User: A phenylalanine on a strand, with arginines nearby, marks this site on the DUF306 domain-containing protein from Odoribacter.

The target is MKSFLLVLCVALSVVGCNSSKNMAKLSGVKWVLQTLNDKELSLTDPNSEIFIQFNEAEHRVNGRGGCNRFFGNYEMESSRLKFSPMGATRMACPDLQTETEFFQMLDGVDGYSIKDNKLSFLSKNKVVAVFKKAEEAK

The starting minibinder is GRKYLYSDERYEAYYIQDGNNISFYLSYKKDSGKILSRRADMEAPLTEKQVMEMLQGLFEDFKLWVAQQ

Folding the sequences together gives this model.
């Protein structure tokens, strides 16, 4: 039986890109907060949507923590994530409590994970926030 | 003076920066003539590019809010 000359095409080209794909998935998209410290957020008012966006080229983030916009720097290595203190606008908001809790959560972040279009922030191995990608409008 | 992101008969979006003190102004004139407006302030050492990026985000938020009024 000499029929077993199987040339296995090597799938090596697939393995080396996973880290780059995760960074590409993270940057350039709006991540909308779904859960903060195990509390589900209401989605009844799009003007109250809390979100974060990553700019990988500049190692910066921006977003909305309530009615105020914010920005800051981040450091990221492997699964570790750390934010600088955020700068934010100072508008009077109806719901300052959620905005304050969000900024306090960001101060404590030390890790992240991405699964199934879900971004989780961690602090001391505990999930402290869960985000979903914003859906594109058609 | 005023640095404009956008201005037409209905919408205005501009900022004024004095050192690290930045004020953002957004307005919309309804068909009735009523003016809807928002002001946001911040204190930060931002470049003009960074301030304009912040204003662009604030303007998108403002337009979303106007659509629901």
């Amino acid at each position: 039986m000499k029929s077993f000359l199987l040339v296995l095409c090597v799938a090596l080209s697939v393995v080396g890109c996973n880290s780059s794909k995760n960074m590409a998935k993270l940057s350039g998209v709006k991540w909308v907060l779904q859960t903060l410290n195990d509390k589900e957020l209401s989605l009844t008012d799009p003007n109250s949507e809390i979100f974060i966006q990553f700019n990988e080229a500049e190692h910066r983030v921006n977003g909305r923590g309530g009615c105020n916009r914010f920005f800051g720097n981040y450091e990221m290595e492997s699964s570790r994530l750390k934010f600088s203190p955020m700068g934010a606008t100072r508008m009077a908001c109806p719901d300052l409590q959620t905005e304050t809790e969000f900024f306090q959560m960001l101060d404590g972040v030390d890790g992240y994970s991405i699964k199934d279009n879900k971004l989780s922030f961690l602090s001391k191995n505990k999930v402290v926030a869960v985000f979903k990608k914003a859906e594109e409008a058609k | 003076g005023r640095k404009y992101l956008y201005s037409d008969e209905r919408y205005e979006a501009y900022y004024i920066q004095d050192g690290n003190n930045i004020s953002f102004y957004l307005s919309y004139k309804k068909d009735s003539g009523k003016i809807l407006s928002r002001r946001a302030d911040m204190e930060a050492p931002l470049t003009e590019k960074q301030v304009m990026e912040m204003l662009q985000g604030l303007f998108e938020d403002f337009k979303l809010w106007v659509a629901q009024q």

Advisor: All structures and binding outcomes here are computed, not measured.

User: Binder Arg10, in a loop, has no steady contact, and helix residue Gln50 rests against target Arg60. Should p.Arg10Thr/p.Gln50Glu be avoided?

Advisor: Not necessarily; it is predicted to be neutral. Glu50 forms a salt bridge with Arg60, but exposed charge pairs often gain little over contact with water. The starting sequence remains the working design.

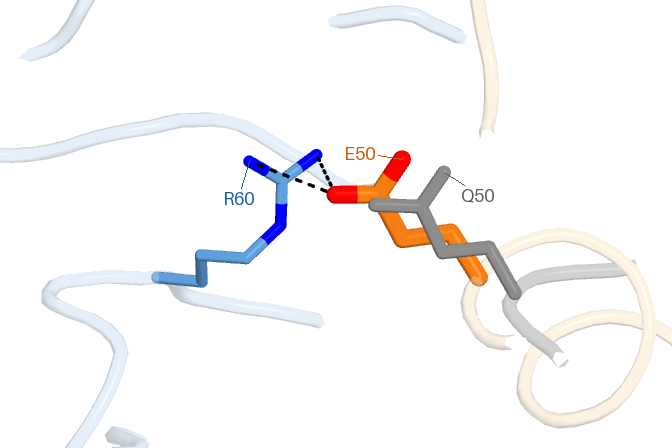
The p.Gln50Glu substitution beside target Arg60, with the old side chain gray, the new orange and target residues blue. Throughout, dashed lines are the polar contacts of just the one model drawn; the discussion ignores those that don't recur across predictions.

User: Binder Ala44 grazes target Phe71, Trp65 grazes Asn47, Glu53 pairs with Arg60, and Asp61 with Arg64 and Arg69. Is my colleague right that p.Ala44Phe/p.Glu53Gln/p.Asp61Glu/p.Trp65Tyr binds more poorly?

Advisor: Yes, according to the prediction. Phe44 packs against the target and Glu61 keeps both salt bridges, but Gln53 loses its partner and binder Gly57 loses its backbone hydrogen bond to Arg69. Those losses may outweigh the packing.

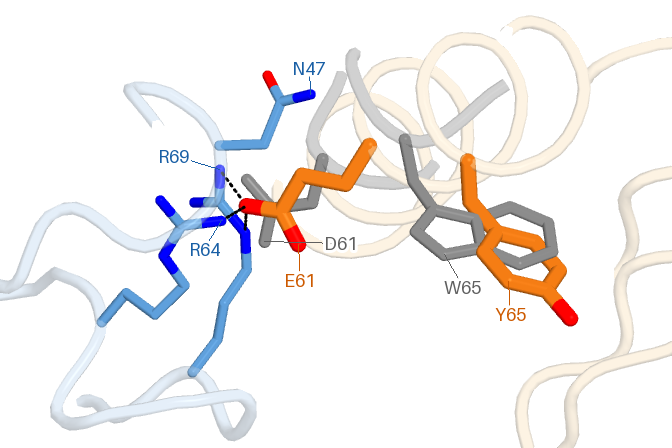
The p.Asp61Glu/p.Trp65Tyr substitutions with target Asn47, Arg64 and Arg69.

User: Binder Arg2, Tyr6 and Met52 make no lasting target contact. After p.Arg2Lys/p.Tyr6His/p.Met52Arg, is binding more or less avid?

Advisor: Apparently neither; modelled binding is about the same, probably because the replacements also stay off the target. None is kept.

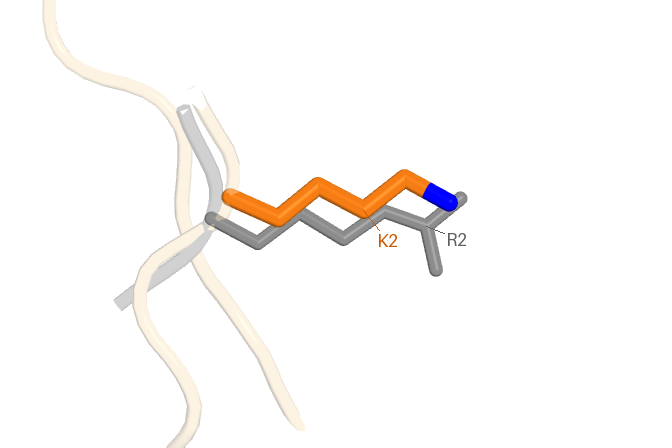
The p.Arg2Lys substitution, with no target residue close enough to draw.

User: Binder Gln17 lies on a strand outside the interface, and loop residue Leu46 leans on target Phe71. What does p.Gln17Arg/p.Leu46Met do?

Advisor: It strengthens predicted binding, and this becomes the working design. Met46 still packs on Phe71 and Arg17 has no steady partner, so the contacts leave the gain unexplained.

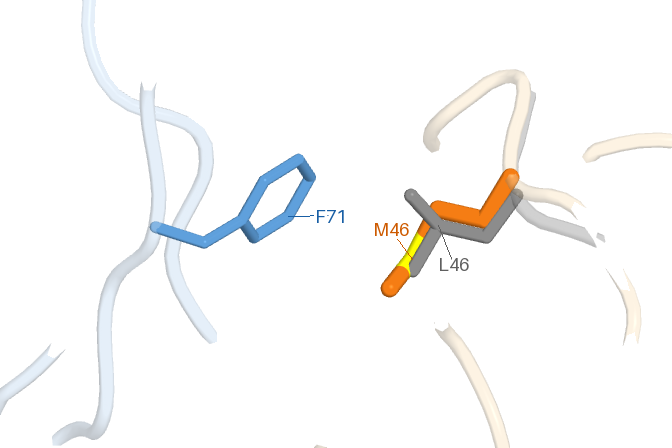
The p.Leu46Met substitution beside target Phe71.

User: On the binder's third strand, Arg38 has no steady contact and Arg39 brushes target Met91. Would p.Arg38Lys/p.Arg39Gln hurt?

Advisor: No, likely no real effect. Gln39 brushes Met91 too and Lys38 stays free, suggesting neither arginine matters much here. The working design stands.

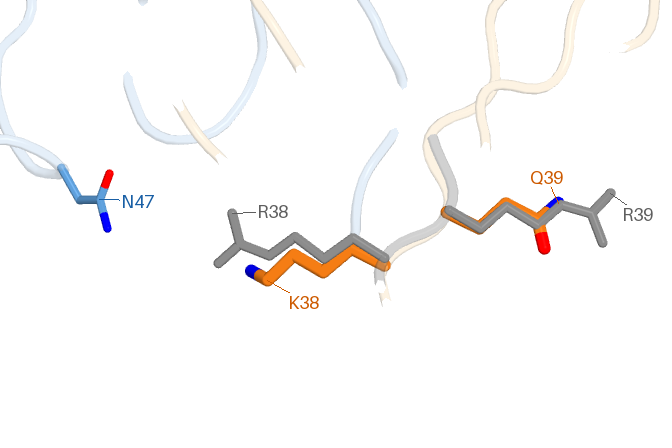
The p.Arg38Lys/p.Arg39Gln substitutions with target Asn47.

User: Binder loop residues Leu5 and Glu9 are off the interface, while helix residue Leu64 skims target Asn47. Should p.Leu5Trp/p.Glu9Pro/p.Leu64Ala be avoided?

Advisor: No, it boosts predicted binding, and all three carry forward. Ala64 settles against Asn47, and binder Arg38 now reaches target Met91. A smaller side chain may let the helix approach, though the loop substitutions could also contribute.

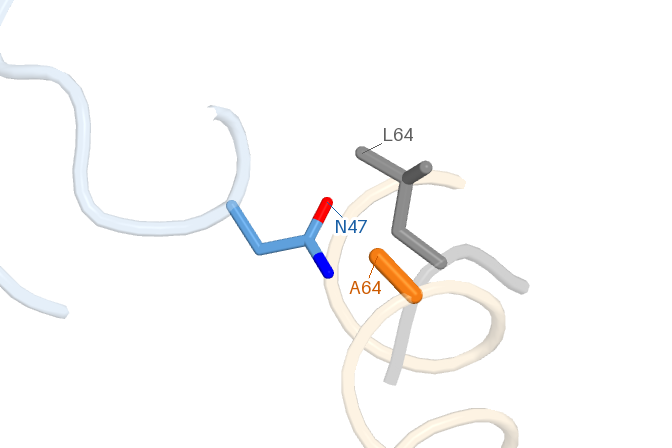
The p.Leu64Ala substitution beside target Asn47.

User: Binder Ser37 and Pro45 lack steady contacts, Lys would replace an Arg39 that brushes target Met91, and Met46 rests on Phe71. My colleague expects p.Ser37Thr/p.Arg39Lys/p.Pro45Glu/p.Met46Gly to bind more poorly. Do you agree?

Advisor: No, it is predicted to bind more strongly, and becomes the working design. Glu45 and Gly46 only graze Phe71, but binder Gln50 now packs there, Phe24 meets target Thr89, and Met42 meets Gly87. Some other contacts fade. A more flexible loop may reseat the binder, but no single substitution can be credited.

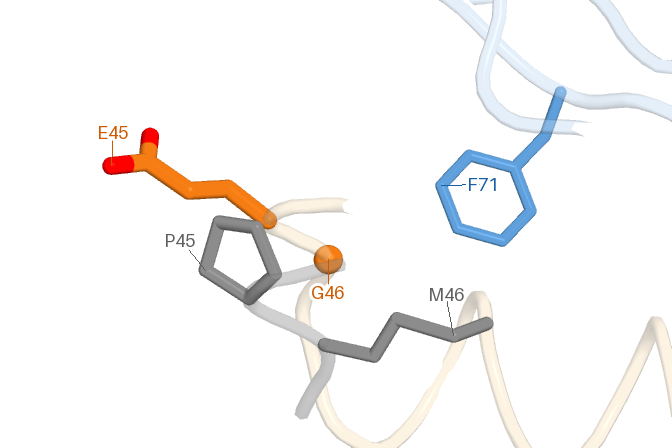
The p.Pro45Glu/p.Met46Gly substitutions beside target Phe71.

User: Binder Ala44 and Glu45 skim target Phe71. On the helix, Met54 covers target Arg69, Phe70 and Phe71, and Leu58 touches Arg69 and Thr89. Is p.Ala44Met/p.Glu45Asp/p.Met54Ala/p.Leu58Met more or less avid?

Advisor: Far less avid, the model suggests. Met44 packs on Phe71, but Ala54 retains only Phe71 and Met58 only Thr89. Uncovering Arg69 and hollowing out the hydrophobic center is a plausible cause.

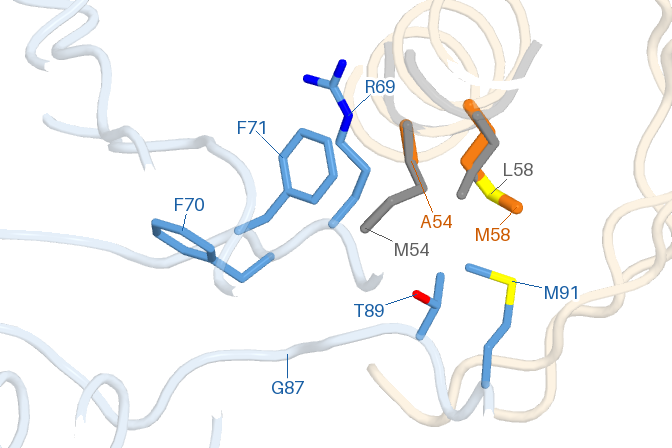
The p.Met54Ala/p.Leu58Met substitutions with target Arg69, Phe71, Thr89 and neighbors.

User: Binder Phe24 and Ala40 touch target Thr89, Ala40 also meets Met91, and Gln50 and Met54 flank Phe71. What does p.Phe24Lys/p.Ala40Val/p.Gln50Gly/p.Met54Lys do?

Advisor: It weakens predicted binding greatly, leaving no reliable docked structure. Burying two lysines near an arginine-rich surface could be costly, and glycine may loosen the helix.

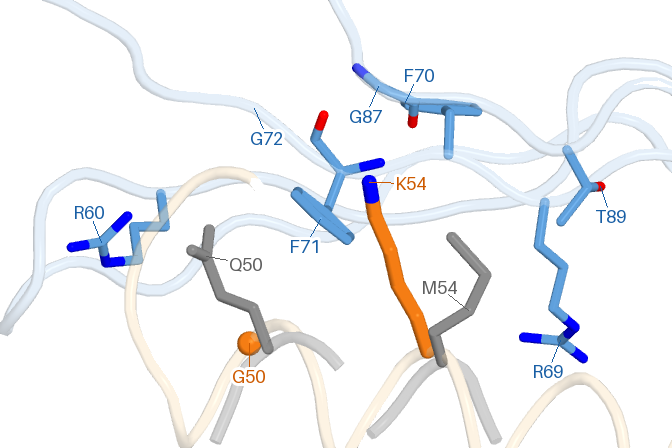
The p.Gln50Gly/p.Met54Lys substitutions laid onto the earlier pose, with target Arg60, Arg69, Phe71 and neighbors.

User: Binder Lys39 grazes target Met91, Gly46 grazes Phe71, and Gly57's backbone hydrogen-bonds to Arg69. Would p.Lys39Arg/p.Gly46Ala/p.Gly57Ser hurt?

Advisor: Yes, it is predicted to hurt. Ser57 packs on Arg69 without that hydrogen bond, and binder Gln50 leaves target Arg60. Even a small side chain may crowd Arg69, though serine is not tested alone.

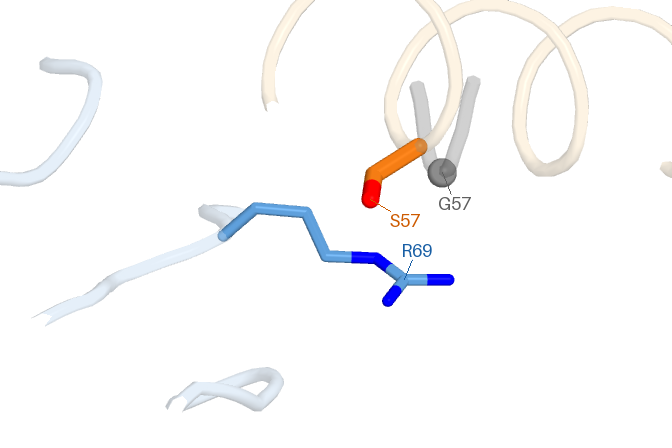
The p.Gly57Ser substitution beside target Arg69.

User: Binder Glu43 skims target Arg90, while Gly57 and Asp61 hold Arg69, with Asp61 also bridging to Arg64. Should p.Glu43Phe/p.Gly57Trp/p.Asp61Tyr be avoided?

Advisor: Yes, predicted binding drops sharply, and the complex cannot be modelled with confidence. Tryptophan probably lacks room, and tyrosine cannot supply the charge those arginines pair with.

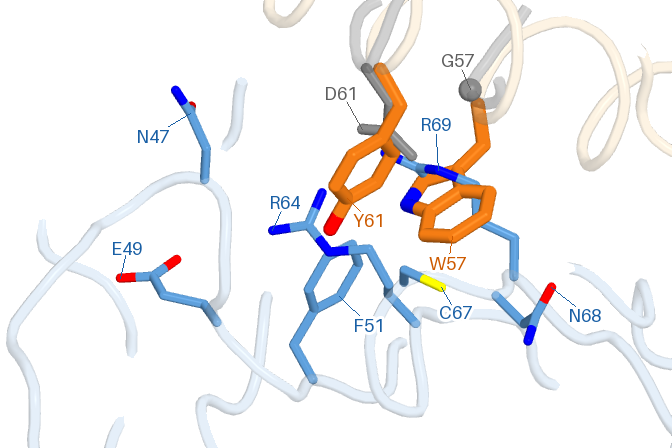
The p.Gly57Trp/p.Asp61Tyr substitutions laid onto the earlier pose, with target Arg64, Arg69 and neighbors.

User: Binder Lys49 pairs with target Glu58, and the binder's Leu58 lies against Arg69 and Thr89. Does p.Lys49Glu/p.Leu58Tyr bind more poorly, as my colleague thinks?

Advisor: Yes, much more poorly in the prediction, with no trustworthy placement. Glu49 would face a like charge, and tyrosine may overfill the leucine's space.

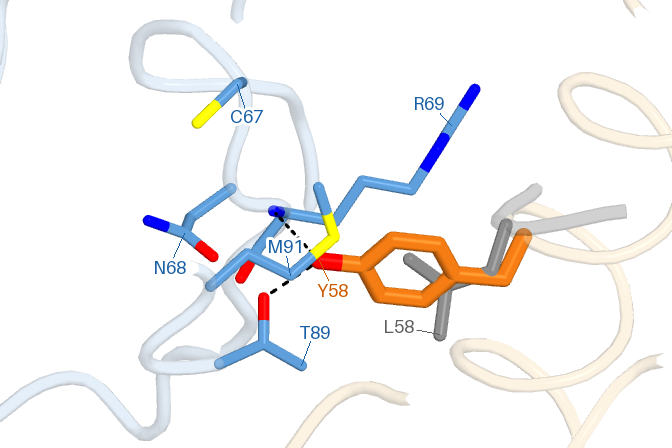
The p.Leu58Tyr substitution with target Arg69, Thr89, Met91 and neighbors.

User: Binder Arg38 rests on target Met91, Glu43 skims Arg90, Glu45 skims Phe71, and Gln50 touches Arg60 and Phe71. Is p.Arg38Lys/p.Glu43Phe/p.Glu45Gln/p.Gln50Lys more or less avid?

Advisor: Much less avid, by prediction. Lys38 loses Met91, a contact absent when this substitution appeared earlier, and Lys50 keeps Phe71 but leaves Arg60. Removing two acids and adding a lysine probably suits this positive surface poorly.

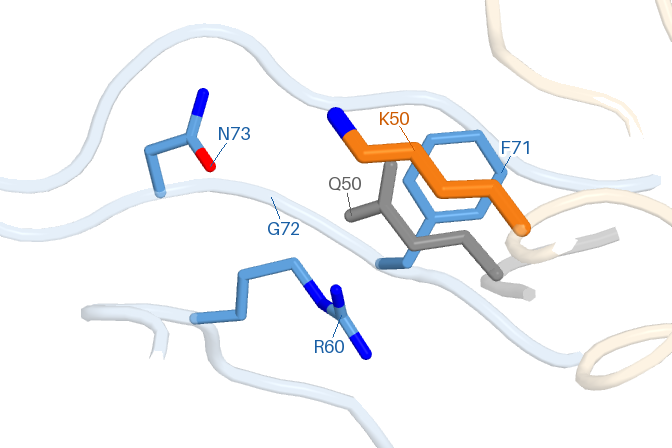
The p.Gln50Lys substitution with target Arg60, Phe71, Gly72 and Asn73.

User: Binder Met54 spans target Arg69 through Phe71, and Ala64 now lightly touches Asn47. What does p.Met54Lys/p.Ala64Tyr do?

Advisor: It severely weakens computed binding, and no convincing complex emerges. Lysine again puts charge in a hydrophobic spot, although bulk at position 64 may share the blame.

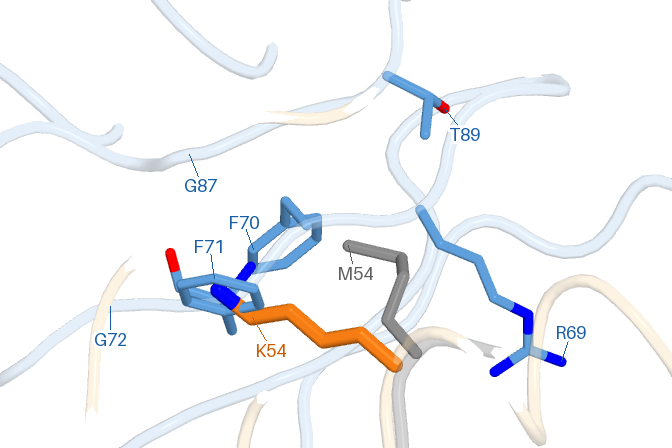
The p.Met54Lys substitution laid onto the earlier pose, with target Arg69, Phe70, Phe71 and neighbors.

User: Binder Ala40 sits against target Thr89 and Met91, Met42 covers Phe71 and Gly87 through Thr89, and Gly57 and Asp61 hold Arg69. Would p.Ala40His/p.Met42Asn/p.Gly57Trp/p.Asp61Glu hurt?

Advisor: Yes, it is predicted to hurt badly, leaving the docking uncertain. Glu61 kept its salt bridges earlier, so crowding at 40 and 57 or lost hydrophobic packing at 42 seem likelier causes.

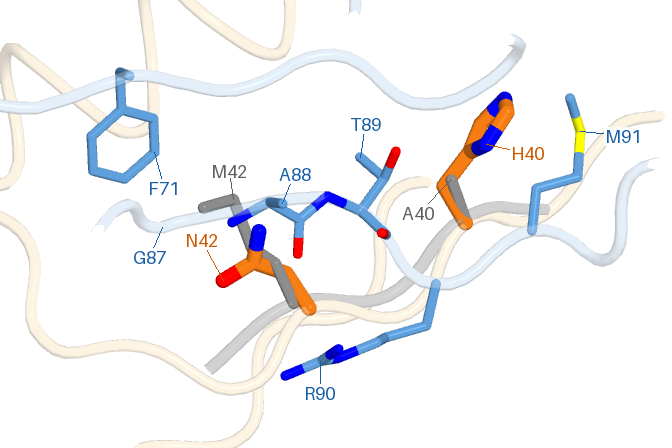
The p.Ala40His/p.Met42Asn substitutions with target Phe71, Thr89, Met91 and neighbors.

User: Binder Glu43 grazes target Arg90, Gln68 grazes Asn47, and Met54 lies across Arg69 through Phe71. Should p.Glu43Asp/p.Met54Phe/p.Gln68Glu be avoided?

Advisor: Yes, predicted binding falls steeply despite new contacts. Asp43 forms a salt bridge with Arg90 and a backbone hydrogen bond with target Ala88, and Phe54 adds Thr89. However, binder Met42 loses Gly87 and Ala88, and Gln50 loses Phe71. The rigid ring may displace its neighbors.

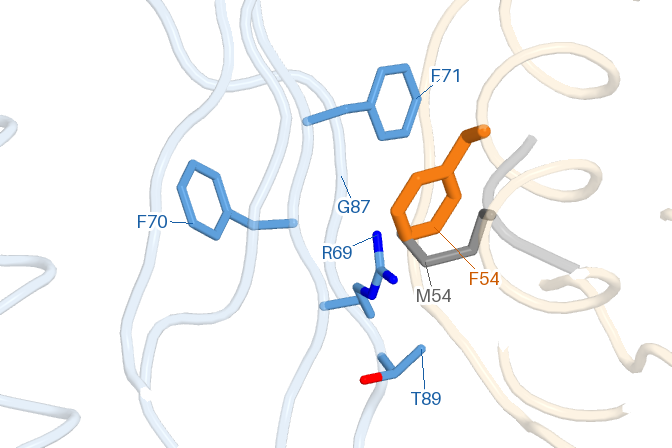
The p.Met54Phe substitution with target Arg69, Phe71, Thr89 and neighbors.

User: Which design is best overall, and what does this target want?

Advisor: The working design that gained p.Ser37Thr/p.Arg39Lys/p.Pro45Glu/p.Met46Gly is best, with a confidently modelled interface and far better predicted binding than the start.

Its sequence is GRKYWYSDPRYEAYYIRDGNNISFYLSYKKDSGKILTRKADMEAEGTEKQVMEMLQGLFEDFKAWVAQQ

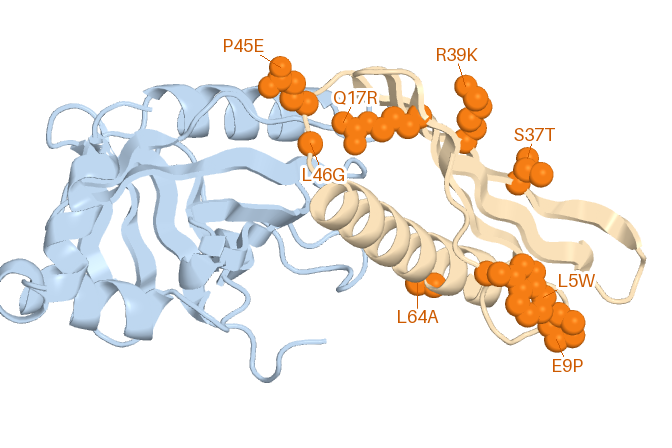
The final complex, with the target pale blue, the binder pale orange and side chains that differ from the start as orange spheres.

The predictions favor a snug hydrophobic center, with binder Met42, Met54 and Leu58 covering target Arg69, Phe71 and Thr89, supported by Phe24 and a small Ala40. The backbone of binder Asp41 hydrogen-bonds to that of target Arg90. Around this, they favor glycine at binder position 57 against Arg69, an acid at 61 for Arg64 and Arg69, Gln50 beside Arg60, and Lys49 opposite target Glu58. Small residues at 46 and 64 accompany gains.

They disfavor buried charge, extra positive charge facing the arginines, bulky rings at 57 or 58, and shrinking or enlarging Met54. Because the substitutions come in groups, each of these preferences remains an inference.